# Design review: a nanobody against the Enterococcus faecalis EF0163 family protein

Target, the EF0163 family protein: TDFSLSESDSKAFSEERTRDTVSETTETSVKEMKVNNKELLQSFGEAYANYSSINDRNEKLKKLMTAECIKKNGIDVKTAVQLSSEGNVETVYQSGDNKYAVILTCKQSGRTIRVLLLASVKDGKISEMTYNTIKQEY

Starting nanobody (numbered sequentially along the chain): QVQLQESGGGLVQAGGSLRLSCAASGNKGVVIAFGWYRQAPGKEREFVAAISLDGFTYYADSVKGRFTISRDNAKNTVYLQMNSLKPEDTAVYYCASIDSPYWGQGTQVTVSS

The two are predicted to dock like this:
Amino acid sequence: TDFSLSESDSKAFSEERTRDTVSETTETSVKEMKVNNKELLQSFGEAYANYSSINDRNEKLKKLMTAECIKKNGIDVKTAVQLSSEGNVETVYQSGDNKYAVILTCKQSGRTIRVLLLASVKDGKISEMTYNTIKQEY
Amino acid sequence: QVQLQESGGGLVQAGGSLRLSCAASGNKGVVIAFGWYRQAPGKEREFVAAISLDGFTYYADSVKGRFTISRDNAKNTVYLQMNSLKPEDTAVYYCASIDSPYWGQGTQVTVSS
């Protein structure tokens, strides 16, 4: 009955188990990557939406990005810039295998902007990214 | 995506001046914050100066009083006026959009003694 399924929370598996042939390891690994990647992308968007300075933003990003991505995007360069941002992550979408889109709205230098972040994930970290402003107020 | 194109580098004697320019182009409007960074041979890239859309400016201690950053928002262009140049200012200078992860290809500045 459905009661044997209700034990799944205490047994640490559950709502996505649908087949006898689905290995517990495989399903658990997929579920953990899916949850961890969504949390990762939420944190990634929050870091770009909310910061008190560029150094503050970059310190948060370093925890979320691969070393190669950090270097390619200049996240490892210290700066005196006190630009701040205040905003929210609107949505995280999965756009493909290990590919995500994040939409955020933030206020920077007196302007409200919307940003589309596109990101690839490798080994639980952001491995590639782009940053595009969707809407800008003059 | 933003594309950044630097110009104005060159060779100058110590004590001289140069003005660097960087024009931003691409599908979207105004860059929120422009920055200049530099990388000397054998050294890591370092911050030089930045200017936000509302006109606040920031400078590395090593260039304060000698370099001036400005921007022309209508042209989406940032400038770096470099005065009283020293041999230690020799580097490739990179323009960047600081609020986003976009960089120019760099322009060489060489200051001879």
């Amino acid at each position: 009955t459905d009661f044997s399924l209700s034990e799944s929370d205490s047994k640490a598996f559950s709502e996505e188990r649908t087949r006898d042939t689905v290995s517990e390891t495989t399903e658990t690994s997929v579920k953990e990557m899916k949850v961890n990647n969504k949390e990762l992308l939420q944190s990634f968007g929050e870091a770009y939406a909310n910061y008190s300075s560029i150094n503050d933003r970059n310190e948060k990003l370093k925890k979320l990005m691969t070393a190669e991505c950090i270097k390619k995007n200049g996240i490892d360069v210290k700066t005196a810039v006190q630009l701040s941002s205040e905003g929210n992550v609107e949505t995280v979408y999965q756009s493909g295998d290990n590919k995500y889109a994040v939409i955020l709205t933030c206020k920077q230098s007196g302007r409200t902007i919307r940003v589309l972040l596109l990101a690839s994930v490798k080994d639980g970290k952001i491995s590639e990214m782009t940053y595009n402003t969707i809407k800008q107020e003059y | 995506q933003v594309q950044l194109q630097e110009s104005g580098g060159g060779l100058v004697q110590a004590g001289g001046s140069l003005r660097l320019s960087c024009a931003a182009s691409g599908n979207k409007g105004v860059v929120i914050a422009f920055g200049w960074y530099r990388q000397a041979p054998g050294k890591e890239r370092e911050f030089v100066a930045a200017i936000s859309l509302d006109g606040f400016t920031y400078y590395a201690d090593s260039v304060k009083g000698r370099f001036t950053i400005s921007r022309d928002n209508a042209k989406n262009t940032v400038y770096l006026q470099m005065n009283s140049l020293k041999p230690e200012d020799t580097a490739v200078y990179y323009c960047a959009s600081i609020d986003s992860p976009y960089w120019g290809q760099g322009t060489q500045v060489t200051v001879s003694s």

The structures and binding effects described here may be plausible, but all are computed and none is measured.

## CDR2 and CDR1 around the target's A80–L83 loop

Step 1 makes the substitution Y58→K in the binder's CDR2, and predicted affinity is far lower. The tyrosine lies against A80, V81 and Q82 of a target loop, whereas the lysine variant cannot be placed on the target with confidence. A flexible, charged chain is probably a poor replacement for a broad ring on this partly nonpolar surface. The starting design remains the incumbent.

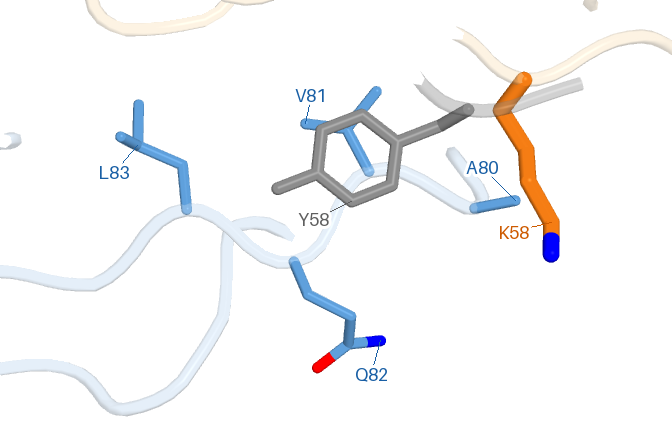
Y58→K beside target A80, V81, Q82 and L83, with the old side chain in gray, the new one in orange and target residues in blue. In every panel, a dashed line is a polar contact in that particular model; the text counts only contacts that most of the models share.

Step 2, I32→L in CDR1, is predicted to be helpful. Isoleucine rests on target L83, while leucine rests on target Q108. Elsewhere, the backbone of binder V30 gains a hydrogen bond to target T133, and binder W103 gains one to the backbone of target K72, although binder P101 loses contact with target Y131. Moving the side chain's branch point outward may let the loop settle more comfortably. This variant becomes the incumbent.

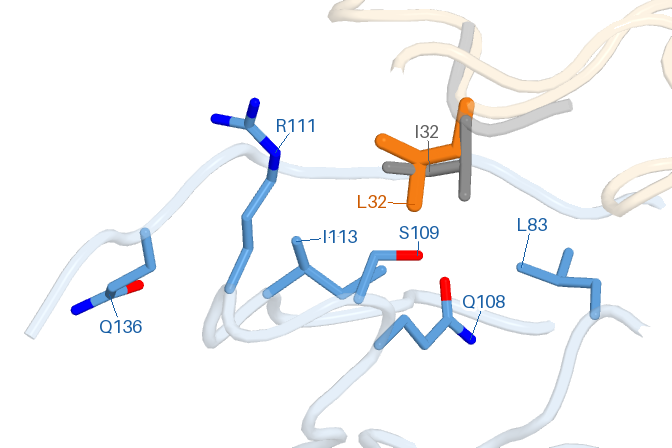
I32→L with target L83, Q108, S109, R111, I113 and Q136.

Step 3, A50→V in CDR2, gives a far poorer predicted binder. Alanine only grazes target V81, and with valine no reliable binding arrangement emerges. There may be no room for the extra methyl groups, either against the target or within the binder. Alanine stays.

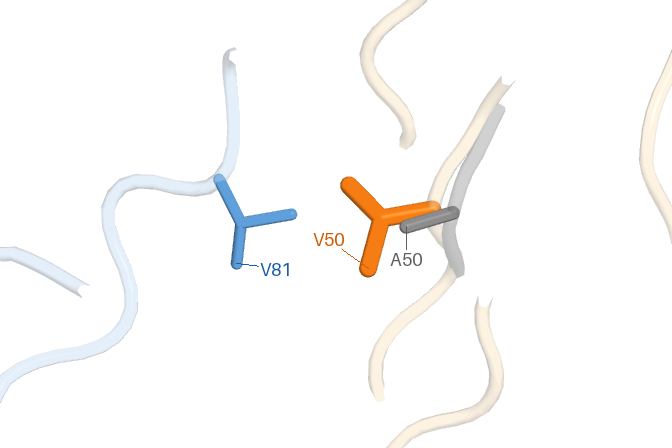
A50→V near target V81, with the variant laid onto the earlier design's pose.

In step 4, L53→F + Y58→I is predicted to be very harmful. In the incumbent, binder L53 leans on target R111 and binder Y58 covers target A80 through Q82, but the variant has no dependable placement. Losing the tyrosine ring is a plausible cause, given step 1, though this pair does not separate the two effects. Neither substitution is kept.

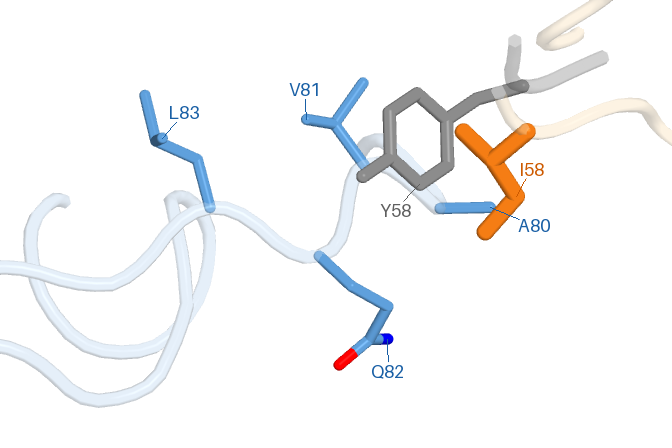
Y58→I with target A80, V81, Q82 and L83.

With Y58→G + Y102→N in step 5, predicted affinity is far lower. Binder Y58 normally covers the target loop, while binder Y102, in CDR3, lies against target Y131 and hydrogen-bonds to its backbone. Without both rings, the modelled complex is uncertain, plausibly because two separate patches lose their support at once. The incumbent stands.

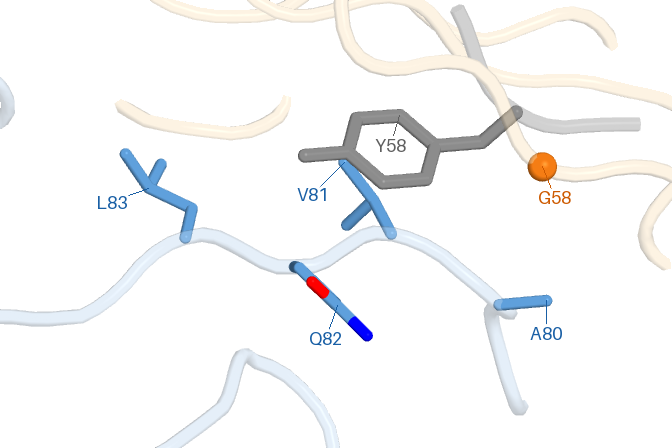
Y58→G with target A80, V81, Q82 and L83.

## CDR3 around the target's Y131

Step 6, L53→F + S100→R, is predicted to be harmless, with no clear gain. Binder position 53 still contacts target R111, position 100 still contacts target Y131, and binder V30 picks up target I113. Both sites appear to accept a larger residue in this combination, which points suspicion in step 4 toward Y58→I. The incumbent is unchanged.

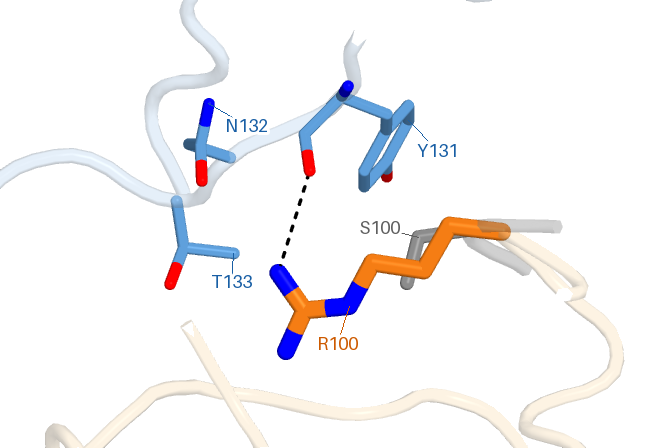
S100→R with target Y131, N132 and T133.

Step 7 combines L32→Q + P101→S and yields a poorer predicted binder. Binder Q32 exchanges target Q108 for contact with L83 and a hydrogen bond to S109. Binder S101 exchanges proline's contact with target N73 for hydrogen bonds to target Y48 and R57. Meanwhile, binder V30 loses its bond to target T133, binder F47 leaves target V81, and binder W103 moves its bond from the backbone of target K72 to that of N73. The new hydrogen bonds may not repay these losses and the cost of taking polar groups out of water. The pair is dropped.

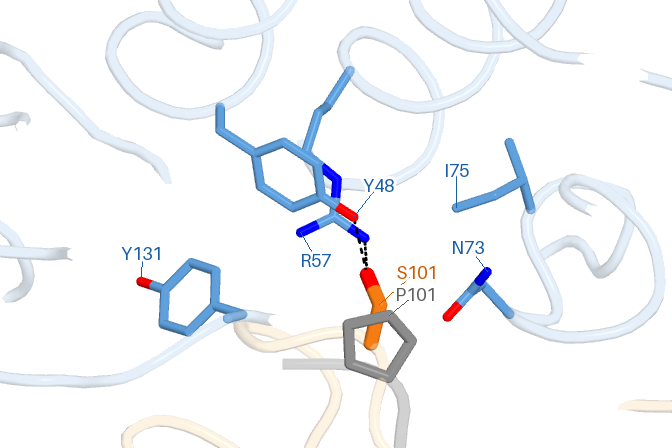
P101→S with target Y48, R57, N73, I75 and Y131.

S100→D + Y102→M, in step 8, is predicted to be very harmful. Binder D100 stays against target Y131 and adds a hydrogen bond from its backbone to target Y48, but M102 makes no lasting contact where tyrosine provided both packing and a hydrogen bond. The bonds gained in step 2 vanish, as does the contact of binder P101 with target N73. Losing Y102 looks the likelier cause, although it is not tested alone. Both original residues stay.

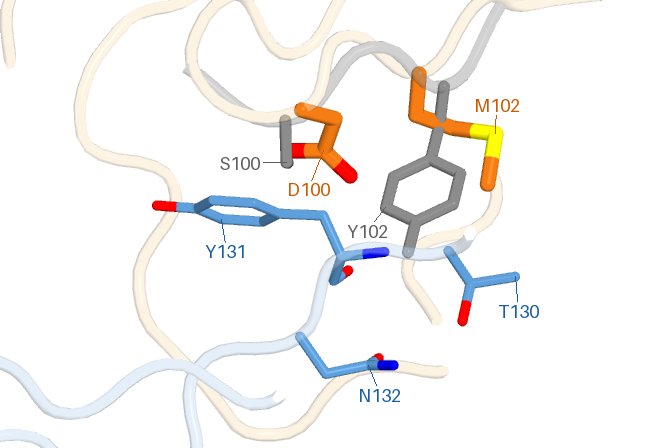
S100→D + Y102→M with target T130, Y131 and N132.

Step 9 introduces Y58→F + D99→G, and predicted affinity is far lower. The binder adopts a different pose, with F58 away from the A80–Q82 loop and against target Y93, S95, K99, Y100, A101 and L118. The backbone at binder position 99 now bonds to the backbone of target Y131 instead of to target R57. The missing hydroxyl, the added flexibility of glycine or both could disfavor the original arrangement. The incumbent is retained.

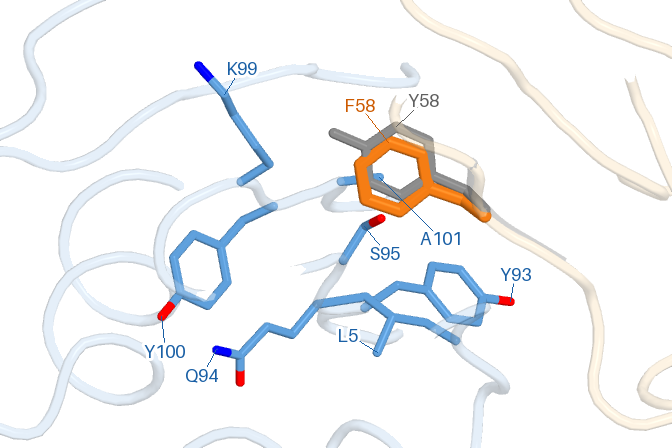
Y58→F with target L5, Y93, Q94, S95, K99, Y100 and A101, the old binder laid onto the new pose.

## CDR1 and CDR3 along the target's strand and helices

Step 10, G29→F + V30→N in CDR1, produces a better predicted binder. Before the change, binder G29 brushes target T133 and the backbone of V30 hydrogen-bonds to it. Afterward, neither position holds a consistent contact with the target, so the contacts do not explain the gain. Both substitutions join L32 in the incumbent.

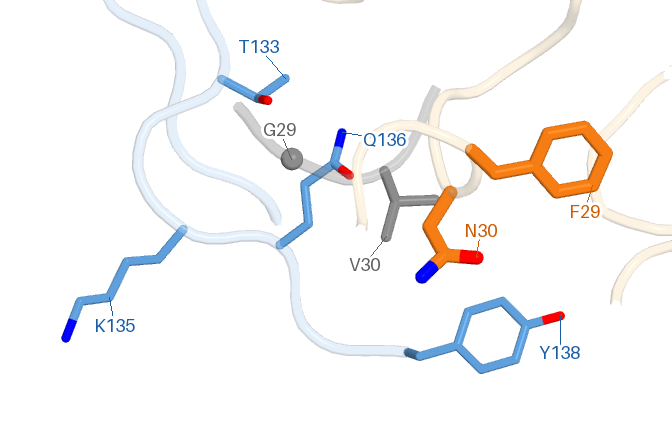
G29→F + V30→N with target T133, K135, Q136 and Y138.

In step 11, N30→T + S100→I is predicted to be harmful. Binder T30 now touches and hydrogen-bonds to target Y131, which I100 contacts as serine did. Framework residues Y37 and W103 gain contacts with target T79 and N73, respectively. However, binder Q1 loses its backbone bond to target N132, binder D54 its salt bridge to target R111, and binder D99 its contact with Y131. Drawing CDR1 toward Y131 may cost more elsewhere than it gains locally. The pair is not carried forward.

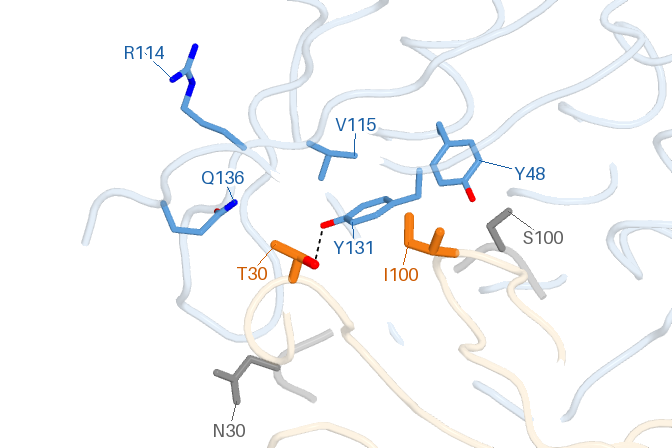
N30→T + S100→I with target Y48, R114, V115, Y131 and Q136, the old binder laid onto the new pose.

Step 12 places I98→E + P101→N in CDR3, and predicted affinity is higher. Binder E98 keeps isoleucine's contact with target I54, adds target V81 and bonds through its backbone to target R57, with no salt bridge seen. Binder N101 trades contact with target N73 for hydrogen bonds to Y48 and R57 in the target's helical region. The pose shifts, bringing binder F29 onto target T133, I134 and K135, while binder L32 and S52 leave target L83 and binder F47 leaves V81. The polar bonds and the newly seated ring may both contribute, and neither substitution can be credited alone. This variant becomes the incumbent.

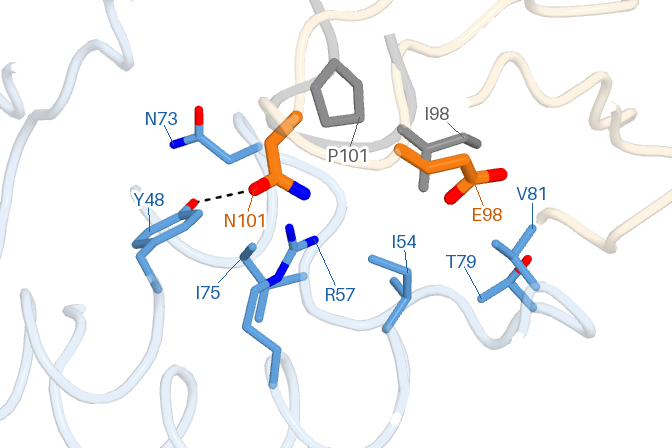
I98→E + P101→N with target Y48, I54, R57, N73, I75, T79 and V81.

N101→I, in step 13, makes a far poorer predicted binder. Isoleucine lies against target Y48 and Y131, but its side chain cannot form asparagine's hydrogen bonds to Y48 and R57. Binder Q1 also loses its bond to target N132, and binder F29 and N30 release target Q136. This single change suggests that the site favors a compact polar group over nonpolar bulk, though serine in step 7 shows that such bonds do not guarantee a net gain. N101 stays.

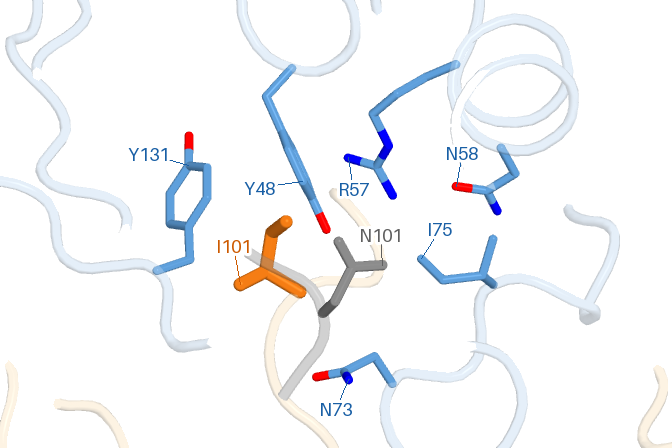
N101→I with target Y48, R57, N58, N73, I75 and Y131.

Step 14, F29→Y + E98→V, is predicted to be harmful. Binder F29 spans the target strand from T133 to Q136, whereas Y29 reaches only K135. Binder V98 still meets target I54 and V81 but lacks the backbone bond to target R57. Binder N30 also loses its bond to target Q136, and binder L32 its contact with target I113. The added hydroxyl may unseat the ring, or valine may reshape the CDR3 backbone. The incumbent holds.

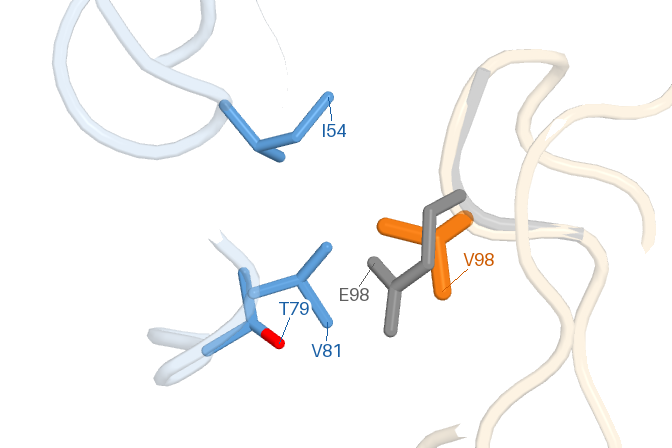
E98→V with target I54, T79 and V81.

## Around the target's R111 and Y131–Q136

With D54→E in step 15, predicted affinity is lower. The binder's aspartate forms a salt bridge with target R111, while glutamate hydrogen-bonds to target S109 instead. Since the charge is the same, the extra methylene probably carries the carboxylate out of position for the arginine. D54 is kept.

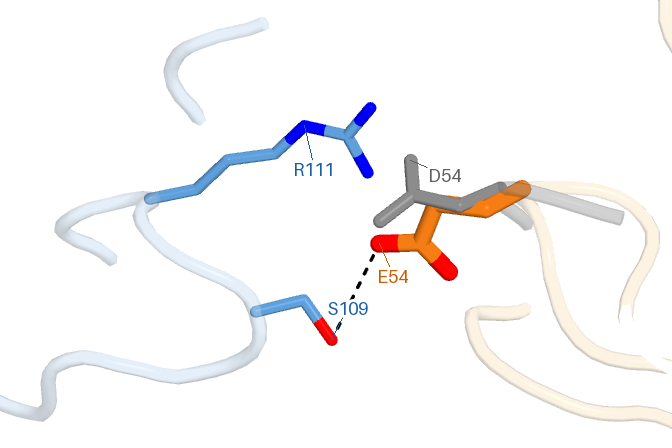
D54→E with target S109 and R111.

Step 16, F29→D + Y102→N, gives a poorer predicted binder. Binder D29 keeps none of phenylalanine's contacts with target T133 through Q136, and binder N102 only skims target Y131, without the hydrogen bond. Binder L32 moves from target I113 to L83, while binder N30 and D54 lose their links to target Q136 and R111, respectively. Short polar side chains seem unable to cover this strand as the rings do. Neither substitution is adopted.

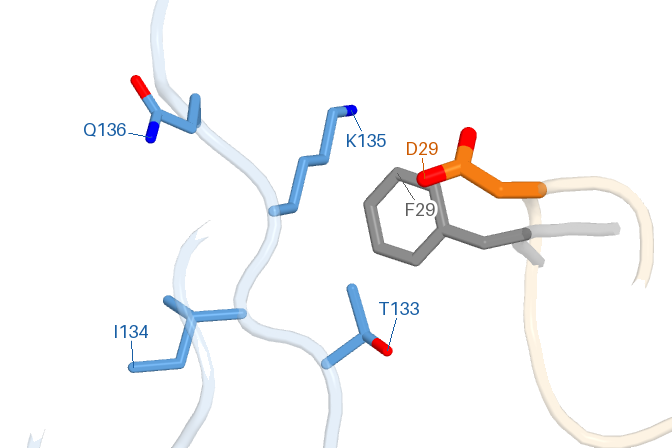
F29→D with target T133, I134, K135 and Q136.

## The interface as a whole

The best design overall is the incumbent from step 12, a far better predicted binder than the start. It carries G29→F + V30→N + I32→L + I98→E + P101→N, and its interface is modelled with confidence.

Final sequence: QVQLQESGGGLVQAGGSLRLSCAASGNKFNVLAFGWYRQAPGKEREFVAAISLDGFTYYADSVKGRFTISRDNAKNTVYLQMNSLKPEDTAVYYCASEDSNYWGQGTQVTVSS

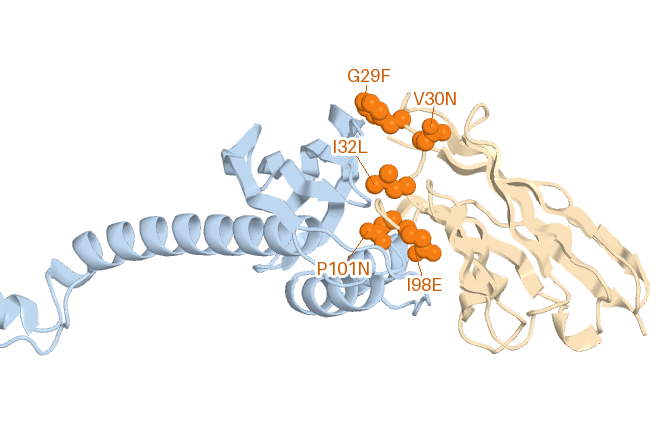
The final complex, with the target in pale blue, the binder in pale orange and the side chains that differ from the start as orange spheres.

The predictions favor aromatic cover at three binder positions: Y58 on the target's A80–Q82 loop, Y102 on target Y131 and its backbone, and F29 along target T133–Q136. Only Y58 is tested alone, so the case for the other two rests on paired substitutions and contacts. The binder's framework residues Y37, R45, F47 and W103 extend the interface over the target's N73–A80 stretch, but are never varied.

Around the target's arginines, the predictions favor well-placed polar groups: binder N101 for target Y48 and R57, and the short acid D54 for target R111. Binder E98, which arrives with N101, contacts target I54 and V81, and the backbone of binder N30 bonds to target Q136. Leucine is preferred to isoleucine at binder position 32, while positions 53 and 100 show some tolerance.

The predictions argue against removing the aromatic rings, enlarging binder A50 to valine, lengthening D54 or putting a bulky nonpolar residue at position 101. They also favor judging a substitution across the whole interface, because several variants gain a local hydrogen bond while losing other contacts and predicted affinity.